User: How can a small protein grip a site made mostly of loops, where acidic side chains and exposed backbone surround a few nonpolar residues? The target is a bacterial Pleckstrin homology domain-containing protein from Microbacteriaceae, and the design is a 66-residue minibinder.

Target sequence: MASVDGPARTGCPVCAPQGDSRRRPPIREPIVMETAPITAWTLQNEIPIPDDVNQLLVEGEQAVAAFKTFRDSAIFTTKRLIVRDAQGVTGKKVEIYSLPYSAINMWSSENAGKLDLNAEVELWTRAGHIKIKLGRGADVRRLDSLIAWAVLHSH

Starting binder: NPWVQYSKKERRAFKRTARTQMRLARRNPGLSRKERRDLLRHWRNTLRLLKEADKEAAAQAAAAGQ

This is the structural model for those sequences.
């Protein structure tokens, strides 16, 4: 509970050799941007499987675990990780990401015994790099075990 | 036991989920025999841990009330 808010933000990541203080891409800029994951998700505490999940699944697929996200939920099934994220302007459009476990090539997790408020798991997938941040109530060991099961079981 | 951190009401909801998923696994024709067995084992273990968490939480509450 007694967390300190407001970490100091210093430094300037924009130290390009061009000398411009304003970013002004001239025309068709080359891809000169910071490398970032294609998407990032935050998973919080585990929750009961939402009632509407079974309607999304295909035959032979079942839910295994669910986690709260900021806007909805993330569901581990026997075949994929489903992340439901409402990002529409009105909030009525819900994007549903499906990551088949077979698309995960490698993952990393912060499970070295240090309890960190910002624990993370990273996935390197056929679709690109995905970062999963662990929010309040999340257990990194539980998440790592689910991912290991998912990747090893899918092959 | 990871389920102790949840309230009694929340643990009851997790139990309902586990029982529902077990019924679905028994009736799902798309599961292989091994897949069905593994899913049922998963949910039975979850139920066991939830019941143990109920007892642990009750014991902690009793100790704190003394």
């Amino acid at each position: 509970m007694a967390s300190v808010d407001g970490p100091a933000r210093t430094g300037c990541p924009v130290c390009a050799p061009q000398g411009d203080s304003r970013r002004r891409p001239p025309i068709r800029e080359p891809i000169v941007m910071e490398t970032a994951p294609i998407t990032a998700w935050t998973l919080q505490n585990e929750i009961p499987i939402p009632d509407d999940v079974n309607q999304l699944l295909v035959e032979g697929e079942q839910a295994v675990a669910a986690f709260k996200t900021f806007r909805d939920s993330a569901i581990f099934t026997t075949k994929r990780l489903i992340v439901r994220d409402a990002q529409g302007v009105t909030g009525k459009k819900v994007e549903i990401y499906s990551l088949p476990y077979s698309a995960i090539n490698m993952w990393s997790s912060e499970n070295a015994g240090k309890l960190d408020l910002n624990a993370e798991v990273e996935l390197w997938t056929r679709a690109g790099h995905i970062k999963i941040k662990l929010g309040r109530g999340a257990d990194v060991r539980r998440l790592d075990s689910l991912i290991a099961w998912a990747v090893l079981h899918s092959h | 036991n990871p389920w102790v951190q949840y309230s009694k009401k929340e643990r009851r909801a997790f139990k309902r989920t586990a029982r529902t998923q077990m019924r679905l696994a028994r009736r799902n024709p798309g599961l292989s025999r091994k897949e069905r067995r593994d899913l049922l084992r998963h949910w039975r273990n979850t139920l066991r841990l939830l019941k143990e968490a109920d007892k642990e939480a009750a014991a902690q509450a009793a100790a704190a009330g003394q």

Expert: It has to cover the nonpolar patches while offering hydrogen bonds to the polar groups it takes out of water. All structures and binding effects here come from computer modelling rather than measurement.

At the start, Phe14 and Thr17 on the binder's first helix lie along the target stretch from Glu46 to Ile49. Leu39, His42 and Trp43 on its second helix together cover target Ile49, Gln62, Val64 and Thr78.

User: What happens with the binder mutations F14N, L24V and L31F?

Expert: Phe14 rests against target Glu46, Ile47 and Pro48, while Leu24 and Leu31 only graze the area around target Gln62. This mutant is a far poorer predicted binder, and no reliable complex emerges. Swapping a broad aromatic face for a small amide plausibly costs packing, though the other mutations may contribute.

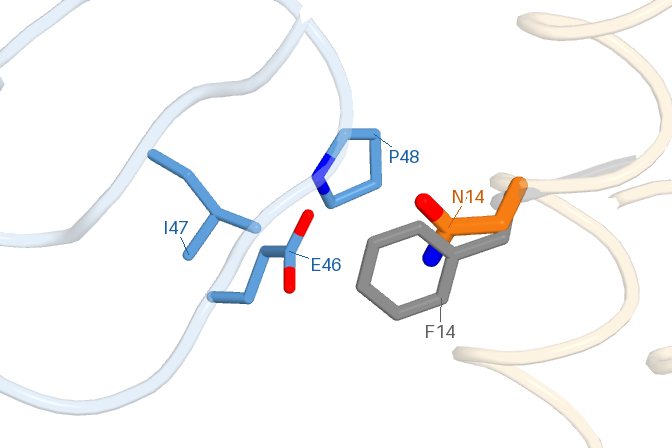
F14N is overlaid on the earlier pose by target Glu46, Ile47 and Pro48, with the old side chain gray, the new one orange and target residues blue. Each close-up shows one of several predicted models, with close polar atoms joined by dashes; the text counts only contacts that most of the models share.

User: What about T17S alone?

Expert: Binder Thr17 sits against target Pro48 and Ile49. The mutation is expected to enhance affinity greatly, and this mutant becomes the running best. Ser17 keeps the Pro48 contact and hydrogen-bonds to the backbone of Ile49, probably because dropping the methyl lets the hydroxyl approach. Binder Leu31 also settles against target Gln62, while binder Gln21 loses its backbone bond to that residue.

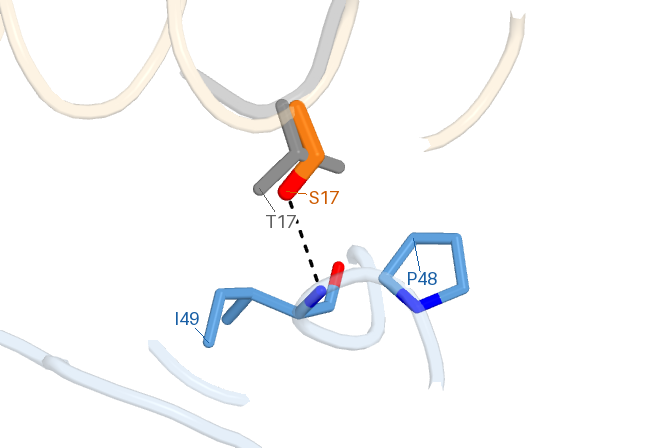
T17S is shown with target Pro48 and Ile49.

User: With Ser17 in place, how do Q5E, A13Y and H42K fare?

Expert: Gln5 brushes target Gly137 and Ala13 brushes target Pro48, while His42 touches target Val64 and hydrogen-bonds to its backbone. The mutant comes out far behind in the prediction, with no dependable binding position. Crowding by tyrosine or loss of the histidine bond could each be responsible.

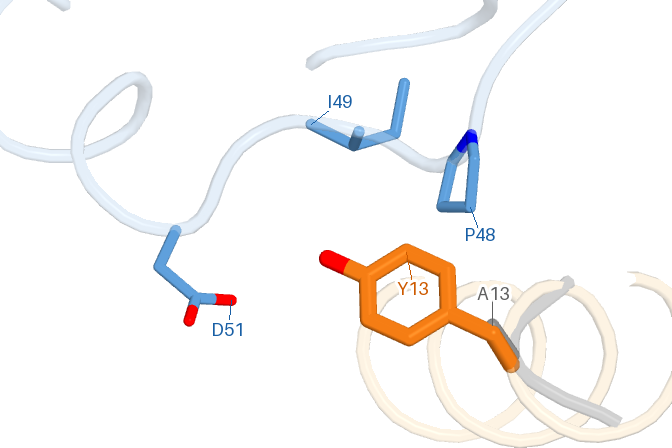
A13Y is placed on the earlier pose near target Pro48, Ile49 and Asp51.

User: And T20R, L24N and H42Y?

Expert: Thr20, on the first helix, has no lasting contact, Leu24 skims target Asn54 and Gln62, and His42 holds target Val64. Predicted binding is about the same, so the running best stays. Arg20 forms a salt bridge with target Asp51 and bonds to the backbone of target Ile49. Tyr42 keeps the Val64 interactions and adds a hydrogen bond to target Arg142, while Asn24 remains marginal. The added contacts leave the lack of gain unexplained.

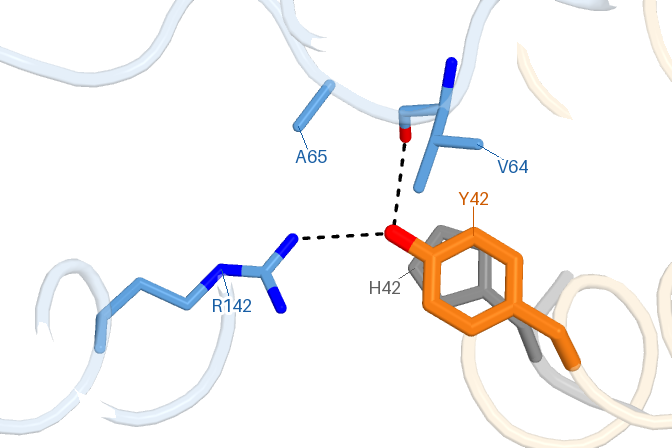
H42Y appears with target Val64, Ala65 and Arg142.

User: What do Y6F and P29Y do?

Expert: Both lie in binder loops. Tyr6 touches target Asn45 and bonds to the backbone of target Glu46, and Pro29 just reaches target Glu59. The pair is predicted to weaken binding sharply, leaving the binder's placement uncertain. Phenylalanine's missing hydroxyl is one possible cause, and a looser loop without proline is another.

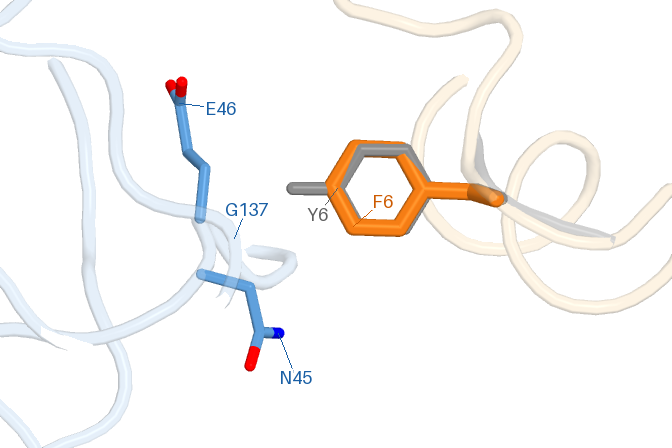
Y6F is overlaid on the earlier pose by target Asn45, Glu46 and Gly137.

User: How about F14E, Q21N and N28Q?

Expert: Phe14 covers target Glu46 through Pro48, and Gln21 leans on target Ile49. Asn28, in the loop between the binder's helices, hydrogen-bonds to target Gln62 and the backbone of target Gly60. A large drop in affinity is expected, and the mutant has no trustworthy pose. Glutamate may be repelled by target Glu46, and the resized amides may miss their partners.

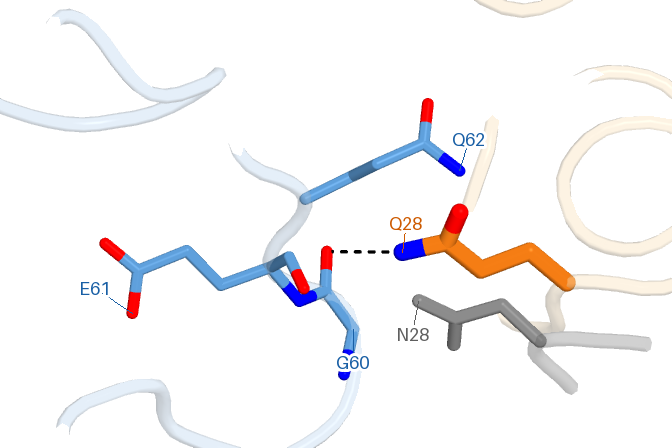
N28Q is shown with target Gly60, Glu61 and Gln62.

User: What if the mutations are Q21L and N28V?

Expert: These replace the same binder amides, one against target Ile49 and the other bonded to target Gly60 and Gln62. The result is a much poorer predicted binder with no well-defined complex. Valine cannot make asparagine's side-chain hydrogen bonds, a likely cost that cannot be separated from the effect of Leu21.

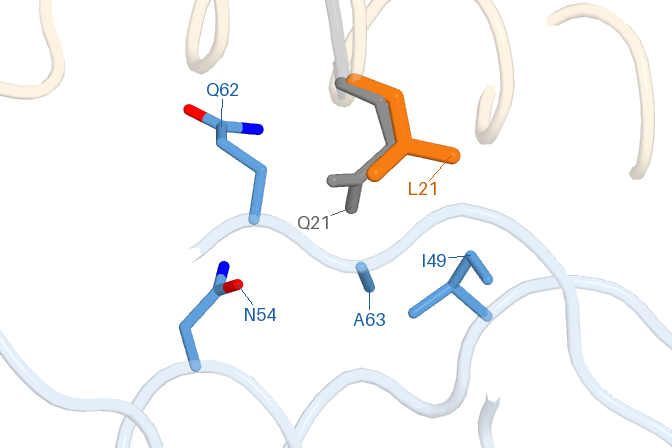
Q21L is placed on the earlier pose among target Ile49, Asn54, Gln62 and Ala63.

User: What does N1P do by itself?

Expert: Asn1, at the binder's tip, has no consistent partner. The mutant comes out level in the prediction and is not kept. Pro1 does rest on target Arg142, but a contact at a presumably mobile chain end may be worth little.

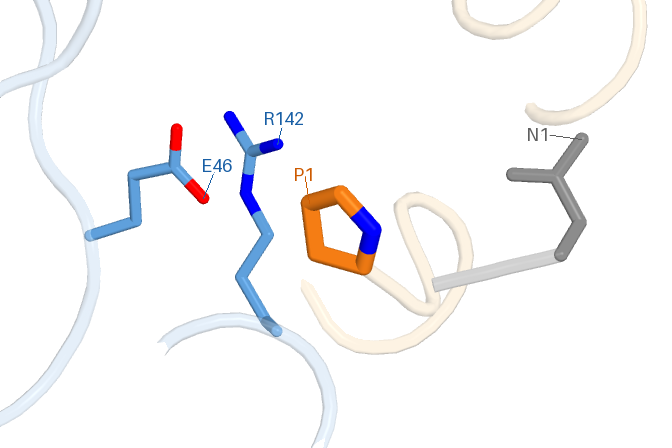
N1P appears by target Glu46 and Arg142, with the old binder overlaid on the new pose.

User: And Q5H with H42V?

Expert: Gln5 grazes target Gly137, whereas His42 both contacts target Val64 and bonds to its backbone. These mutations are expected to reduce affinity greatly. Neither new residue keeps a steady contact. Position 42 had more to lose, so the short valine, with no hydrogen-bonding group, is the likelier cause.

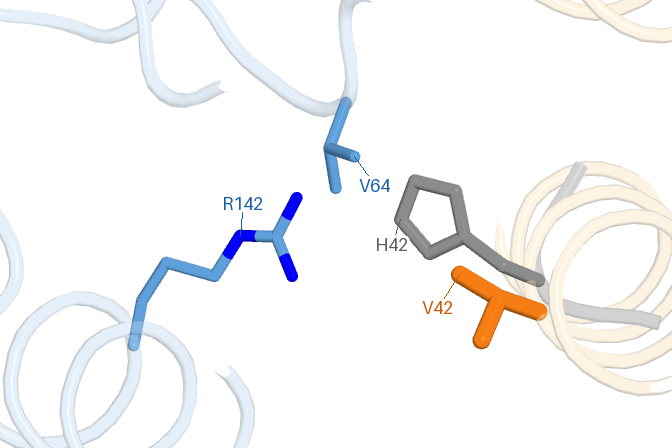
H42V is shown with target Val64 and Arg142.

User: How do Q5W and L31Y compare?

Expert: Gln5 has only its faint contact with target Gly137, and Leu31 lies against target Gln62. In the prediction this mutant falls far behind. Trp5 finds no stable partner, and Tyr31 lies on target Gly60 and Glu61 instead. Target Gln62 gains hydrogen bonds with binder Gln21 and Trp43 but loses one with binder Ala25. The larger ring may disturb the fit there, although its effect is not isolated.

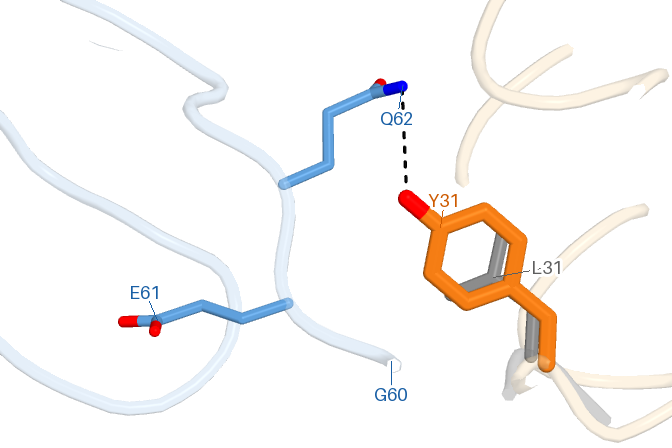
L31Y appears with target Gly60, Glu61 and Gln62.

User: What about N1P together with A25I?

Expert: Asn1 lacks a steady contact, and Ala25, on the first helix, bonds through its backbone to target Gln62. The pair is predicted to strengthen binding, and both mutations join the running best. Ile25 trades that bond for packing against Gln62, while Pro1 skims target Glu46 and Arg142. Binder Leu24 now rests on target Asn54, and binder Tyr6 stops packing against target Asn45. Since N1P alone made little difference, isoleucine's larger surface probably supplies the gain.

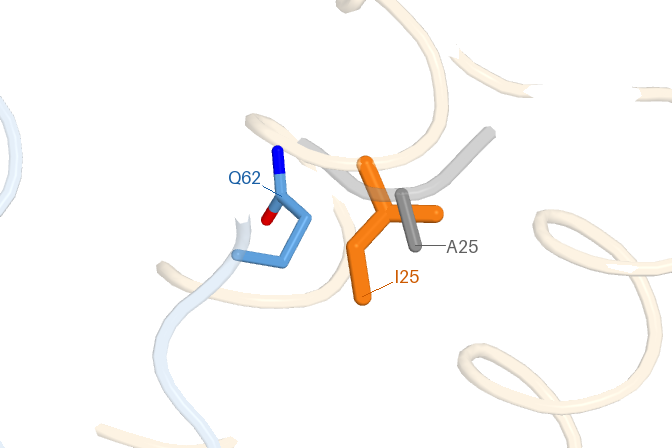
A25I is shown with target Gln62.

User: On that background, what does S17Y do?

Expert: Ser17 touches target Pro48 and bonds to the backbone of target Ile49. Tyrosine makes this a far poorer predicted binder, with no convincing placement. Given that serine also outperforms threonine, the position seems to need a hydroxyl with very little bulk.

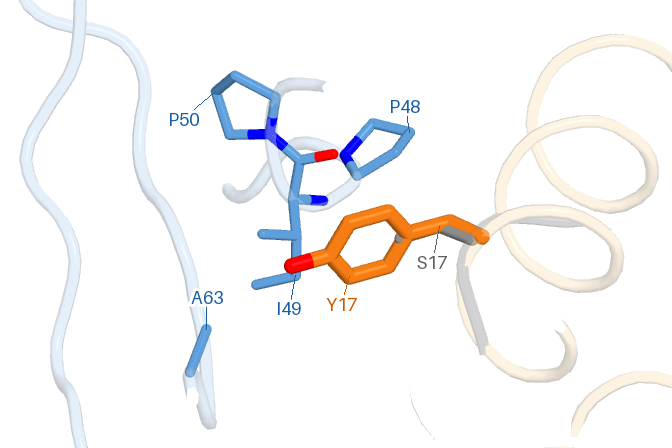
S17Y is overlaid on the earlier pose by target Pro48, Ile49, Pro50 and Ala63.

User: And Y6F with L24N?

Expert: Tyr6 bonds to the backbone of target Glu46, and Leu24 contacts target Asn54. The mutations are predicted to weaken binding greatly. The binder shifts, and both new residues make only glancing contacts. Losing the hydroxyl would fit both Y6F mutants, but lost leucine packing may matter too.

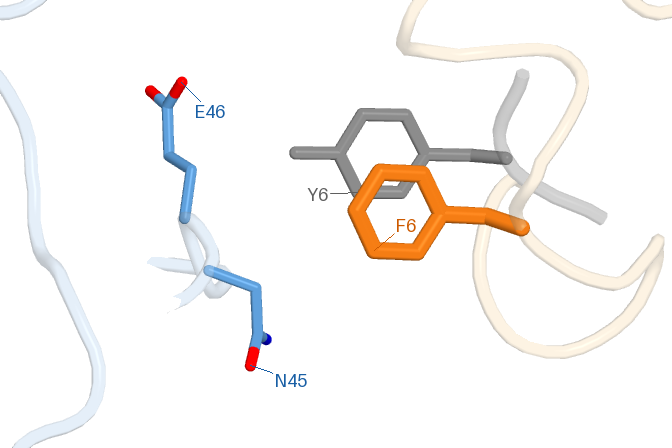
Y6F appears with target Asn45 and Glu46.

User: What comes of S17L, H42Y and W43Y?

Expert: Ser17 holds target Pro48 and Ile49, His42 now only grazes target Val64, and Trp43 spans target Ile49 and Val64. This mutant comes out far behind in the prediction and lacks a reliable pose. Leucine probably crowds position 17 while removing its hydroxyl, and the smaller ring at 43 may cover less nonpolar surface.

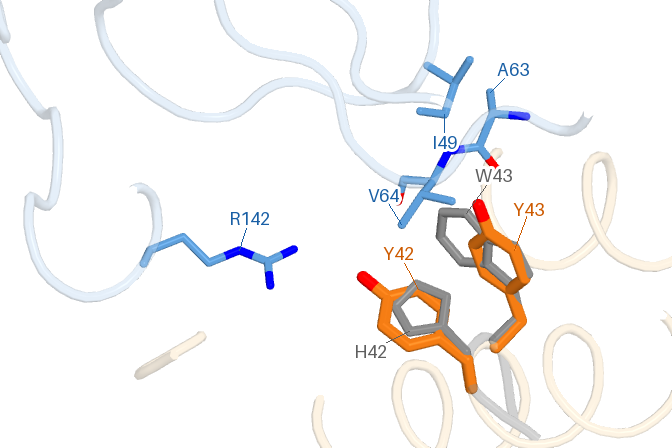
H42Y and W43Y are placed on the earlier pose by target Ile49, Ala63, Val64 and Arg142.

User: How does A13K fare?

Expert: Ala13, on the first helix, lightly touches target Pro48. Expected affinity is essentially unchanged, and alanine stays. Lys13 makes the same slight contact, suggesting that its flexible chain can point into solvent.

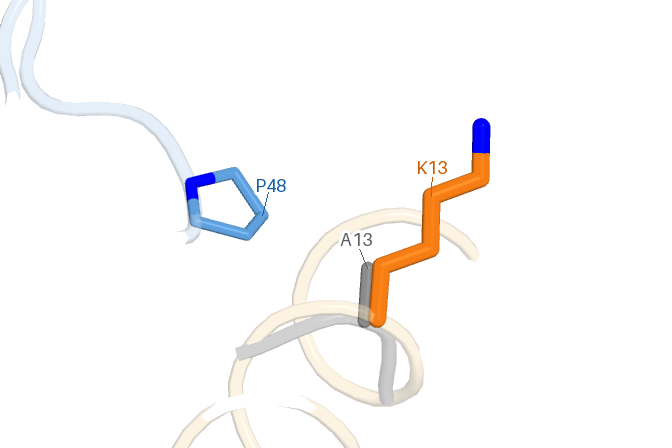
A13K is shown with target Pro48.

User: What about P2N, T20R and H42Y?

Expert: Pro2 brushes target Asp139, Thr20 has no steady partner, and His42 just reaches target Val64. The mutant is a better predicted binder and becomes the running best. Tyr42 lies against Val64 and hydrogen-bonds to its backbone and to target Arg142. Arg20 only skims target Asp51, and Asn2 has no lasting contact.

Tyrosine's longer reach may restore a grip that histidine had lost, which would fit the lack of gain when it earlier replaced a well-engaged histidine. The accompanying mutations differ, however, and no mutant isolates H42Y.

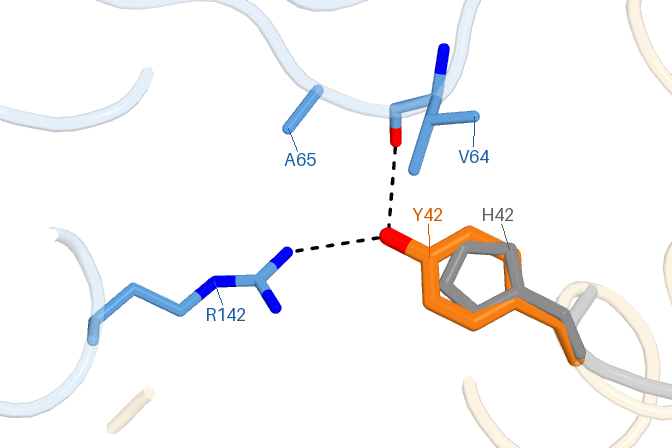
H42Y is shown beside target Val64, Ala65 and Arg142.

User: From there, what does I25E do?

Expert: Ile25 sits against target Gln62. Glutamate is expected to reduce affinity severely, and no clear complex forms. It probably gives up nonpolar packing while bringing negative charge toward the loop carrying target Glu59 and Glu61.

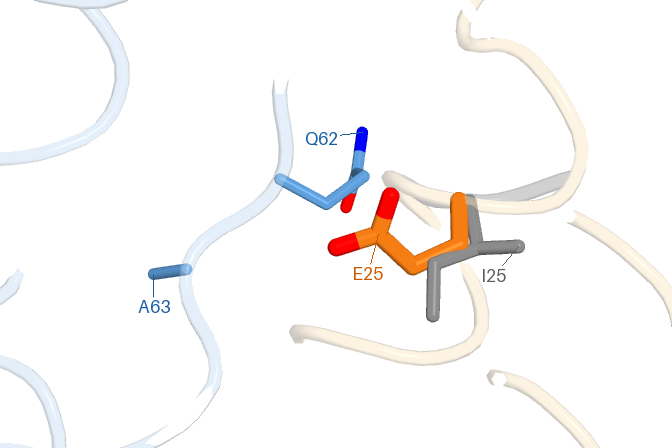
I25E is overlaid on the earlier pose by target Gln62 and Ala63.

User: And L39N?

Expert: Leu39, on the second helix, nestles against target Gln62 and Thr78. This single mutation is predicted to weaken binding by a wide margin. The binder adopts a different pose, with Asn39 faintly touching target Ile49 and Asp51. Leucine's nonpolar bulk appears to help seat the helix, even though its partners are polar.

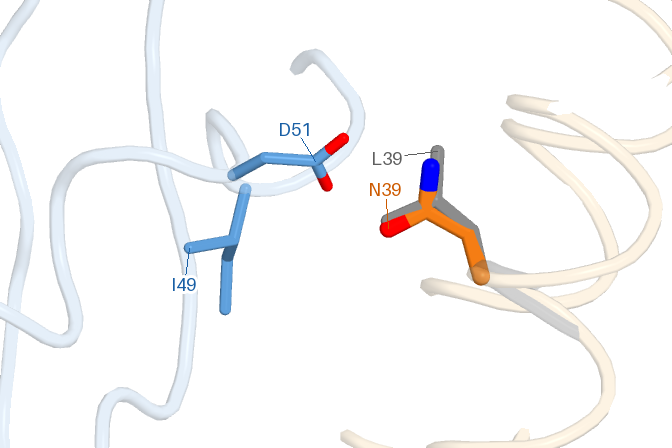
L39N appears by target Ile49 and Asp51, with the old binder overlaid on the new pose.

User: What happens with P1T, P29Y and L31Q?

Expert: Pro1 rests on target Arg142, Pro29 on target Glu59, and Leu31 on target Gly60 and Gln62. The prediction puts this mutant far behind. Thr1 hydrogen-bonds to target Glu46, Tyr29 has no steady contact, and Gln31 keeps leucine's partners. Both mutants containing P29Y fare badly, hinting that proline shapes the loop, but neither tests it alone.

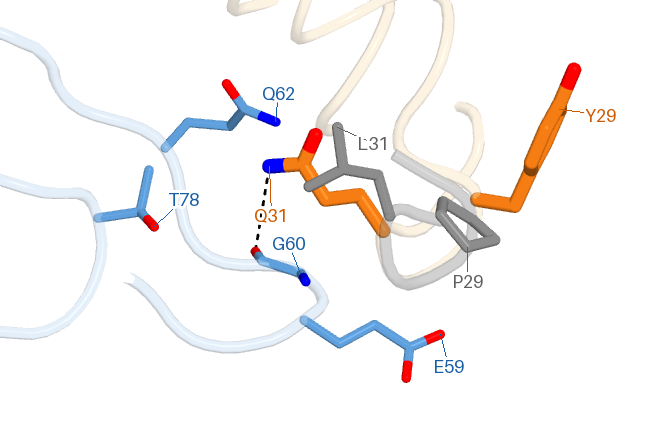
L31Q and P29Y are shown with target Glu59, Gly60, Gln62 and Thr78.

User: Which design is best overall, and what does this target want from a binder?

Expert: The best carries N1P, P2N, T17S, T20R, A25I and H42Y. It is a far better predicted binder than the starting design, and its interface is modelled with confidence.

Final binder: PNWVQYSKKERRAFKRSARRQMRLIRRNPGLSRKERRDLLRYWRNTLRLLKEADKEAAAQAAAAGQ

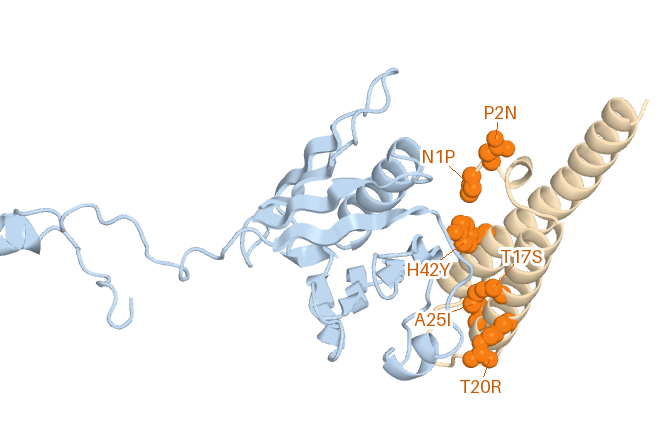
The whole final complex shows the target in pale blue and the binder in pale orange, with side chains that differ from the start as orange spheres.

The predictions favor side chains that hydrogen-bond to the target's exposed backbone. The clearest case is a small serine at binder position 17, reaching target Ile49. Binder Tyr6 does the same at target Glu46, Asn28 at target Gly60 and Glu61, and Tyr42 at target Val64, with a further bond to target Arg142. The evidence for these three comes only from combined mutations.

Around those bonds, the predictions favor nonpolar packing, with binder Ile25 and Leu39 against target Gln62. The best design also keeps Leu24 on target Asn54, Pro29 and Leu31 along the target's acidic loop, and the aromatic Phe14 and Trp43 over target Ile47 to Ile49 and Val64.

They disfavor bulk at binder position 17, negative charge at 25 and a small polar residue at 39. Less certainly, they disfavor losing the ring at 14, the hydroxyl at 6 or the proline at 29. Extra contacts alone, such as those at the binder's tip or a salt bridge to target Asp51, do not guarantee stronger predicted binding.